# A nanobody interface with a clostridial GCN5-related N-acetyltransferase

A binder to this site must cover exposed hydrophobic side chains while accommodating the charged residues among them, across both a helical surface and an adjoining loop. The target is a GCN5-related N-acetyltransferase from Clostridium, possibly one domain of it, and the binder is a nanobody. All structures and binding effects here are calculated, and would need testing in the laboratory.

Target sequence: MEIKLFEQKYRDDMIFMILEAKDALGRIPRLNNDLLDIIANYFSTGNMFWIAIDDENRVIGTIGTKIISENEMWLKRLFVKSTIKRQGIGKKLYNKSEEFAKHKGIDTIYTKFSSGYVEAQRFYPAMGFKEIAPYEMVKHL

Starting nanobody: QVQLVETGGGLVQPGGSLRLSCTASGFISSYNYVTWYRQAPGKQRELVAVIFLARGSTNYTDSVRGRFTISRDNTKNMVYLQMNSLKPEDTAVYYCNVEGSDSWGQGTQVTVSS

This is the structural model for those sequences.
Amino acid sequence: MEIKLFEQKYRDDMIFMILEAKDALGRIPRLNNDLLDIIANYFSTGNMFWIAIDDENRVIGTIGTKIISENEMWLKRLFVKSTIKRQGIGKKLYNKSEEFAKHKGIDTIYTKFSSGYVEAQRFYPAMGFKEIAPYEMVKHL
Amino acid sequence: QVQLVETGGGLVQPGGSLRLSCTASGFISSYNYVTWYRQAPGKQRELVAVIFLARGSTNYTDSVRGRFTISRDNTKNMVYLQMNSLKPEDTAVYYCNVEGSDSWGQGTQVTVSS
């Protein structure tokens, strides 16, 4: 398993993995439009987007960043393949985003997630986040 | 308001084949991707296959990989799902969808029974 910056050749495989993950959560299987063009929506705006790749070169996880001020950032698009659990992929992806945040001088990270994403309710507190509203959490670095 | 029509379902014995067809109002080629879903009685809808229309790349859920093939015919404005080596577990109503639209057709029933 390897974590790397998004490359265009992985886009369609990434999109399928995200659609499958949403479906597994009982969510409407609608694609977030930013995922159609990662370069324009993330890299060109000073943000990052990482993917996790398995030994068969398939996308099994994602995370992106959205810087909103000199010291604040949202985590975006944290998805892990629904059939792969408890392998620490989410933590490894989060660590990339936190490392980036520290390098940029970010001291506050926000996240928001769907009510059906039960694993997120345990995951983010384990990463040091605290709840500030239903399904919305913050971490001060 | 996209309108969707699924056809090609029916009753088939295990090991048999069916080809489902999907049409939509307007040109299917104008969408980024088309998906097939299925829903068995008492179960959640599940994603089956996707085709990305710019490159023609495809993907499948693990339970159908190697048995099902999604394809398109732009001249007929159609997307297909070729289902081979059918199993009783494939019994469901099958739906196509364009880009996660809120609009759904009536679906087409596939029943695999000896």

Numbering is sequential along each chain rather than following an antibody scheme. Each round edits the running best, initially the starting nanobody, and is compared with it. Target residues are labelled as such; all others belong to the binder.

## CDR2 and CDR1 near target D12 and L36

Round 1 makes R55V in CDR2, where the arginine forms a salt bridge with target D12. Predicted affinity decreases, and the edit is dropped. The variant cannot be placed reliably, but valine plausibly leaves the carboxylate without a polar partner.

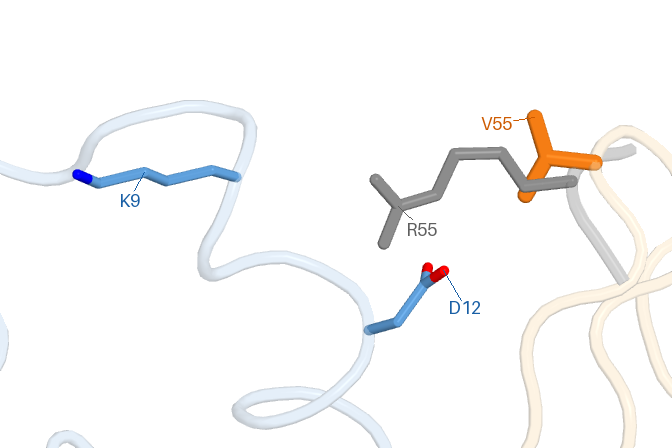
R55V beside target K9 and D12, with the old side chain gray, the new one orange and target residues blue. Here and below, any dashes link polar atoms that lie close in one sampled model; some don't hold up in repeat predictions, and the text doesn't count them.

Round 2 tries N32S in CDR1, shortening a side chain that rests against target L36. The result is a predicted loss, so asparagine stays. The binding geometry becomes uncertain; serine may be too short to cover the leucine.

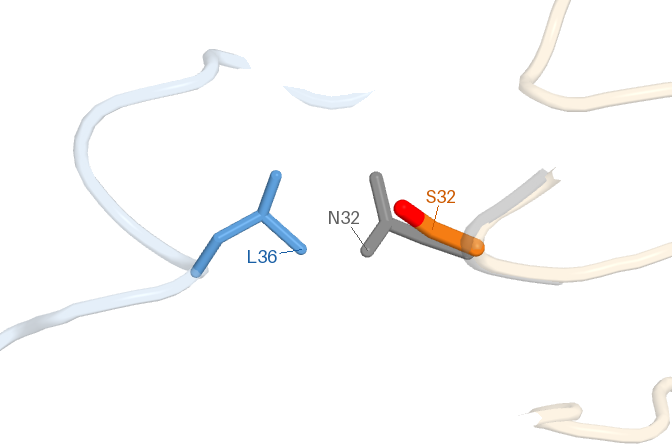
N32S near target L36, with the variant laid onto the earlier design's pose.

Round 3 pairs T35N in CDR1 with R55G. T35 only grazes target L19, while R55 pairs with target D12. The combination is predicted to diminish binding sharply and is discarded. No dependable pose emerges. Glycine, like valine, offers the carboxylate no side-chain partner, although T35N may also contribute.

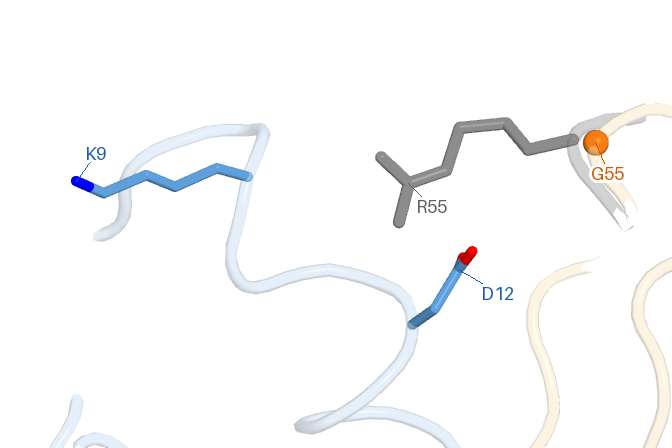
R55G near target K9 and D12, with the variant overlaid on the earlier pose.

Round 4 makes R55S, again replacing the salt bridge to target D12. Predicted affinity increases, and this becomes the running best. S55 hydrogen-bonds to the same aspartate. Valine and glycine lack its hydroxyl, so a short donor appears to suit this position, perhaps because it loses less freedom on binding than a long arginine.

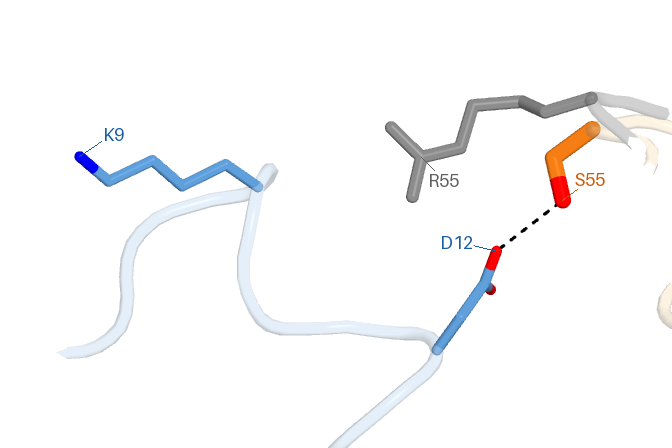
R55S beside target K9 and D12.

## CDR3 and the target loop

Round 5 combines G100E and S101R in CDR3. G100 lightly brushes target I28, P29 and R30, and S101 has no persistent contact. The pair gives a predicted gain, and both edits are carried forward. E100 now lies against all three loop residues, whereas R101 makes no lasting contact. Glutamate's added surface is a plausible explanation, but neither edit is tested alone.

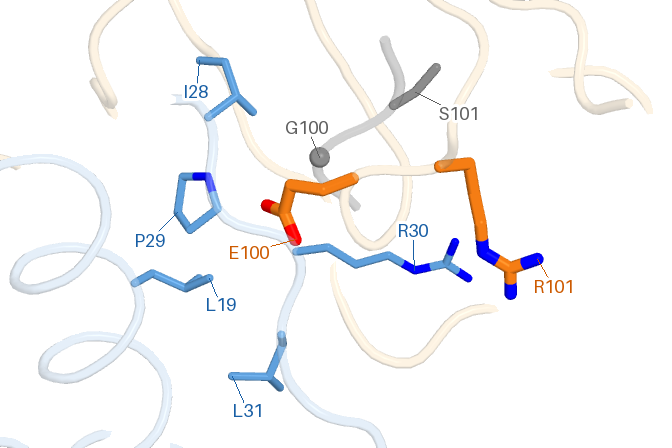
G100E and S101R with target L19, I28, P29, R30 and L31.

## The helical face and its borders

Round 6 makes Y33L in CDR1 and F52I in CDR2. Y33 sits against target L19 and L31, and F52 against target D12 and I15. A large predicted loss follows, and the running best is unchanged. The variant's placement is unreliable. Both replacements are hydrophobic, suggesting that the size or flat shape of at least one ring matters.

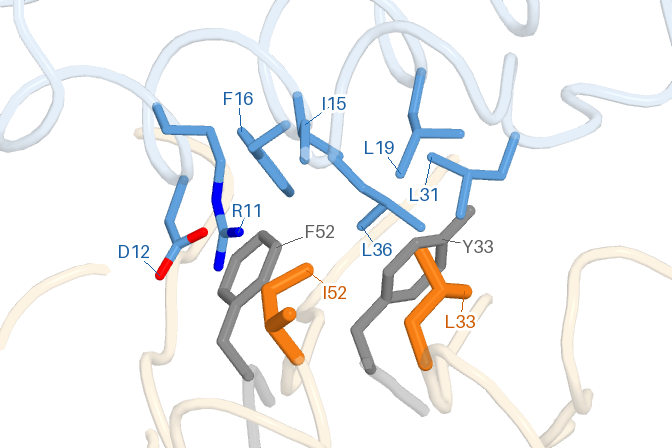
Y33L and F52I near target D12, I15, L19 and L31.

Round 7 replaces the same rings, and their contacts with target D12, I15, L19 and L31, through Y33Q and F52M. Predicted affinity again falls steeply, and neither edit is kept. No convincing arrangement is found. Flexible chains may be poor substitutes for rigid rings, though the two positions cannot be separated.

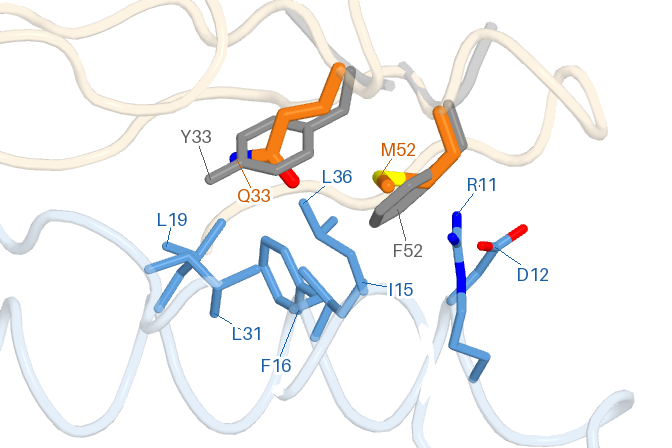
Y33Q and F52M near target D12, I15, L19 and L31, superimposed on the earlier pose.

Round 8 tries S57R in CDR2 with R101Q. S57 hydrogen-bonds to target D12, while R101 has no regular partner. Together they are predicted to diminish binding greatly, and both are rejected. The complex is poorly defined. Arginine complements aspartate in charge but may not fit the space serine occupies; an effect of R101Q remains possible.

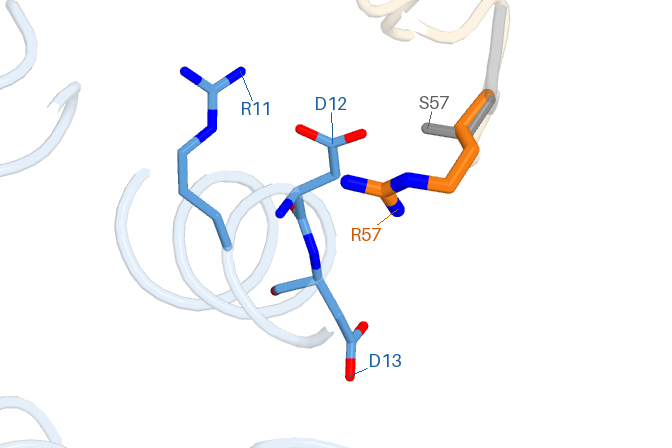
S57R near target R11, D12 and D13, with the variant placed on the earlier pose.

Round 9 combines F52R with D102N in CDR3. F52 contacts target D12 and I15, and D102 forms a salt bridge with target R30. The predicted loss is large, so both original residues remain. The new contacts are uncertain. Placing a charge against isoleucine and neutralizing the salt bridge could each be costly.

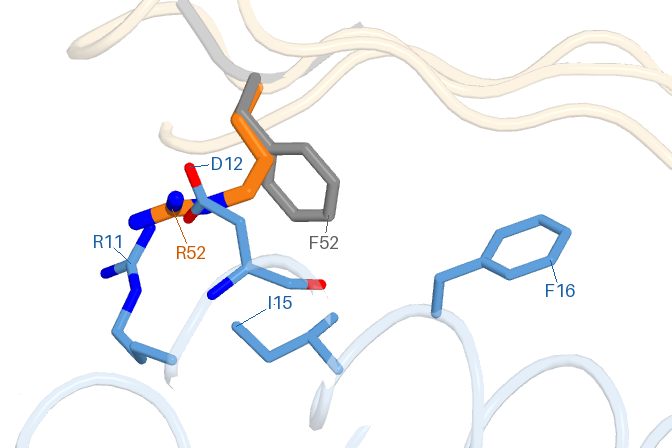
F52R near target R11, D12, I15 and F16, shown over the earlier pose.

Round 10 makes N59D in CDR2, where asparagine leans on target F16. This single edit is predicted to weaken binding severely and is set aside. No trustworthy pose results. Because the two side chains are similar in size, charge is the likely problem: a carboxylate would lie beside an aromatic ring and near target D13.

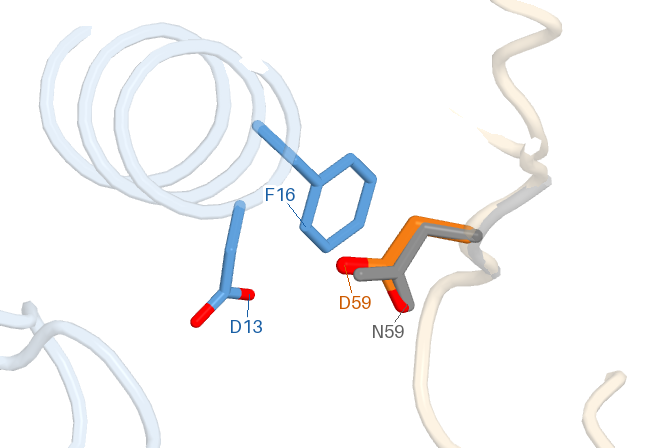
N59D near target D13 and F16, with the variant overlaid on the earlier pose.

Round 11 pairs N32G with S57L, changing the residues that touch target L36 and hydrogen-bond to target D12, respectively. Predicted affinity drops far below that of the running best, which stands. The binding mode is unresolved. Glycine has no side chain to cover the leucine, and L57 has no hydroxyl, so either could be responsible.

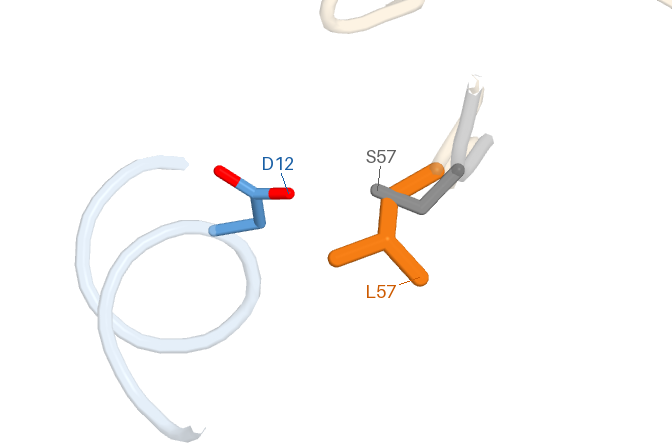
S57L near target D12, with the variant laid onto the earlier pose.

Round 12 combines N32S with V50P in CDR2. N32 meets target L36, and V50 meets target F16. The outcome is a large predicted loss, and the pair is dropped. The variant has no well-supported placement. N32S alone gave a smaller predicted loss in the starting design, so proline may add a penalty by distorting the strand, although the backgrounds differ.

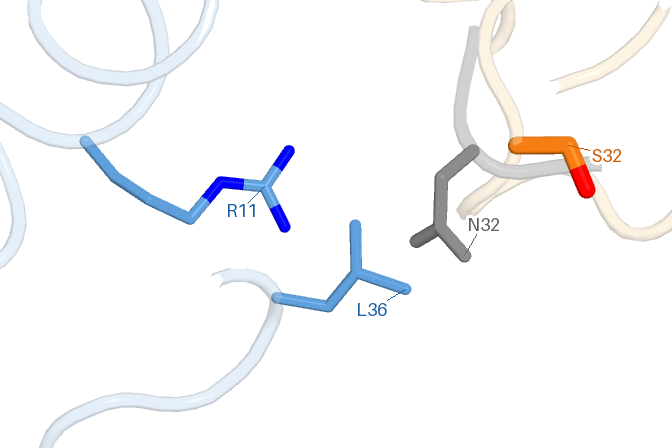
N32S near target R11 and L36, superimposed on the earlier pose.

## The CDRs around target L31 and F16

Round 13 makes S30N in CDR1 and E99D in CDR3. S30 has no consistent contact, and E99 only skims target R30. The pair is predicted to boost binding and becomes the running best. N30 still lacks a stable partner, while D99 settles against target L31. Y33 also reaches target I15, and V50 and E100 reach target L19. The shorter acid may allow closer seating, but the credit belongs to the pair.

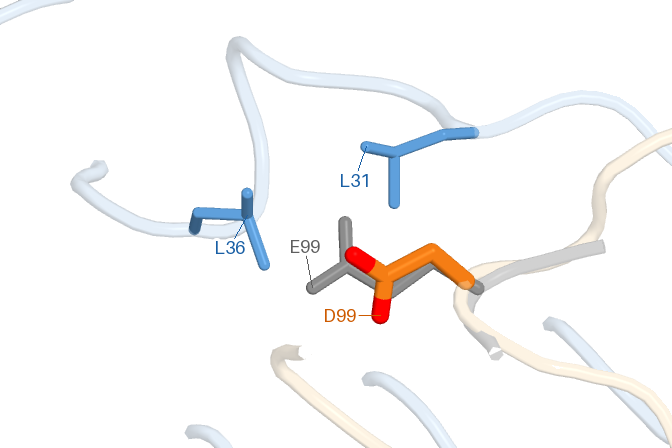
E99D beside target L31 and L36.

Round 14 tries N59Y at the contact with target F16. Predicted affinity decreases sharply, and asparagine is retained. The nanobody shifts, leaving Y59 with no sustained target contact. The ring may be too bulky here, even though its intended chemical match, another aromatic, lies close by.

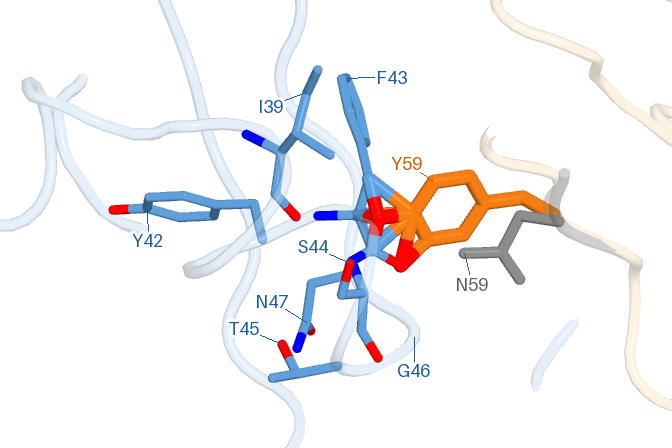
N59Y with target I39, Y42, F43 and N47, with the old binder laid onto the new pose.

Round 15 combines S57G and D99Y. S57 hydrogen-bonds to target D12, and D99 touches target L31. A large predicted loss leaves the running best in place. The pose moves, G57 makes no lasting contact, and Y99 spreads across target L31, N33 and L36. Y31 gains a backbone hydrogen bond to target R11, and Y37 meets target P29. However, N32 loses target L36, and V50 and E100 lose target L19. The added contacts apparently fail to compensate, though neither edit is isolated.

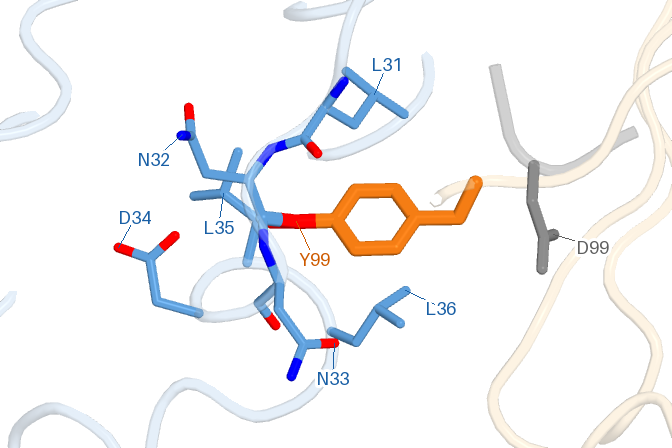
D99Y beside target L31, N32, N33 and L36.

## The assembled interface

The overall best is the round 13 design, carrying S30N, R55S, E99D, G100E and S101R. Its interface is modelled with confidence, and its predicted gain over the start is large.

Final nanobody: QVQLVETGGGLVQPGGSLRLSCTASGFISNYNYVTWYRQAPGKQRELVAVIFLASGSTNYTDSVRGRFTISRDNTKNMVYLQMNSLKPEDTAVYYCNVDERDSWGQGTQVTVSS

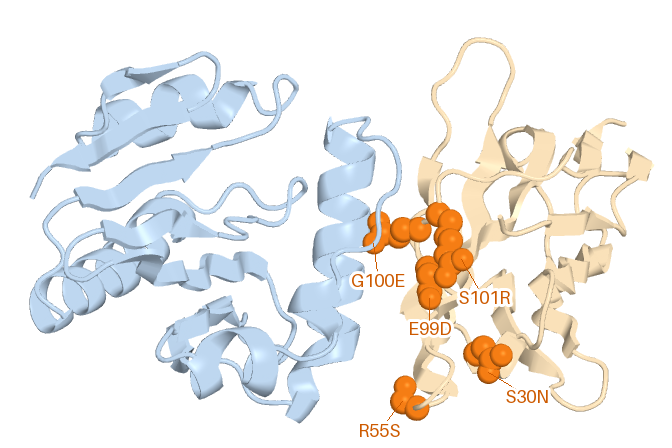
The whole final complex, with the target pale blue, the binder pale orange and side chains that differ from the start as orange spheres.

The predictions favor covering target I15, F16, L19 and L31 with aromatic Y33 and F52 and aliphatic V50 and L47. Framework L47, never edited, also makes a backbone hydrogen bond with target D23. Around this patch, they favor short hydroxyl side chains at 55 and 57 for target D12, and neutral asparagines at 32 and 59 against target L36 and F16.

Along the target loop, the favored design has an acidic CDR3. D99 touches target L31, and D102 touches target I28. E100 lies against target L19, P29 and R30, forms a salt bridge with target K22 and shares a backbone-to-backbone hydrogen bond with target R30. Framework W104 also covers target P29.

The predictions argue most directly against valine at 55, serine at 32, and aspartate or tyrosine at 59. Paired edits further caution against replacing the rings at 33 and 52, removing the hydroxyl at 57, or introducing proline at 50, asparagine at 102 or tyrosine at 99.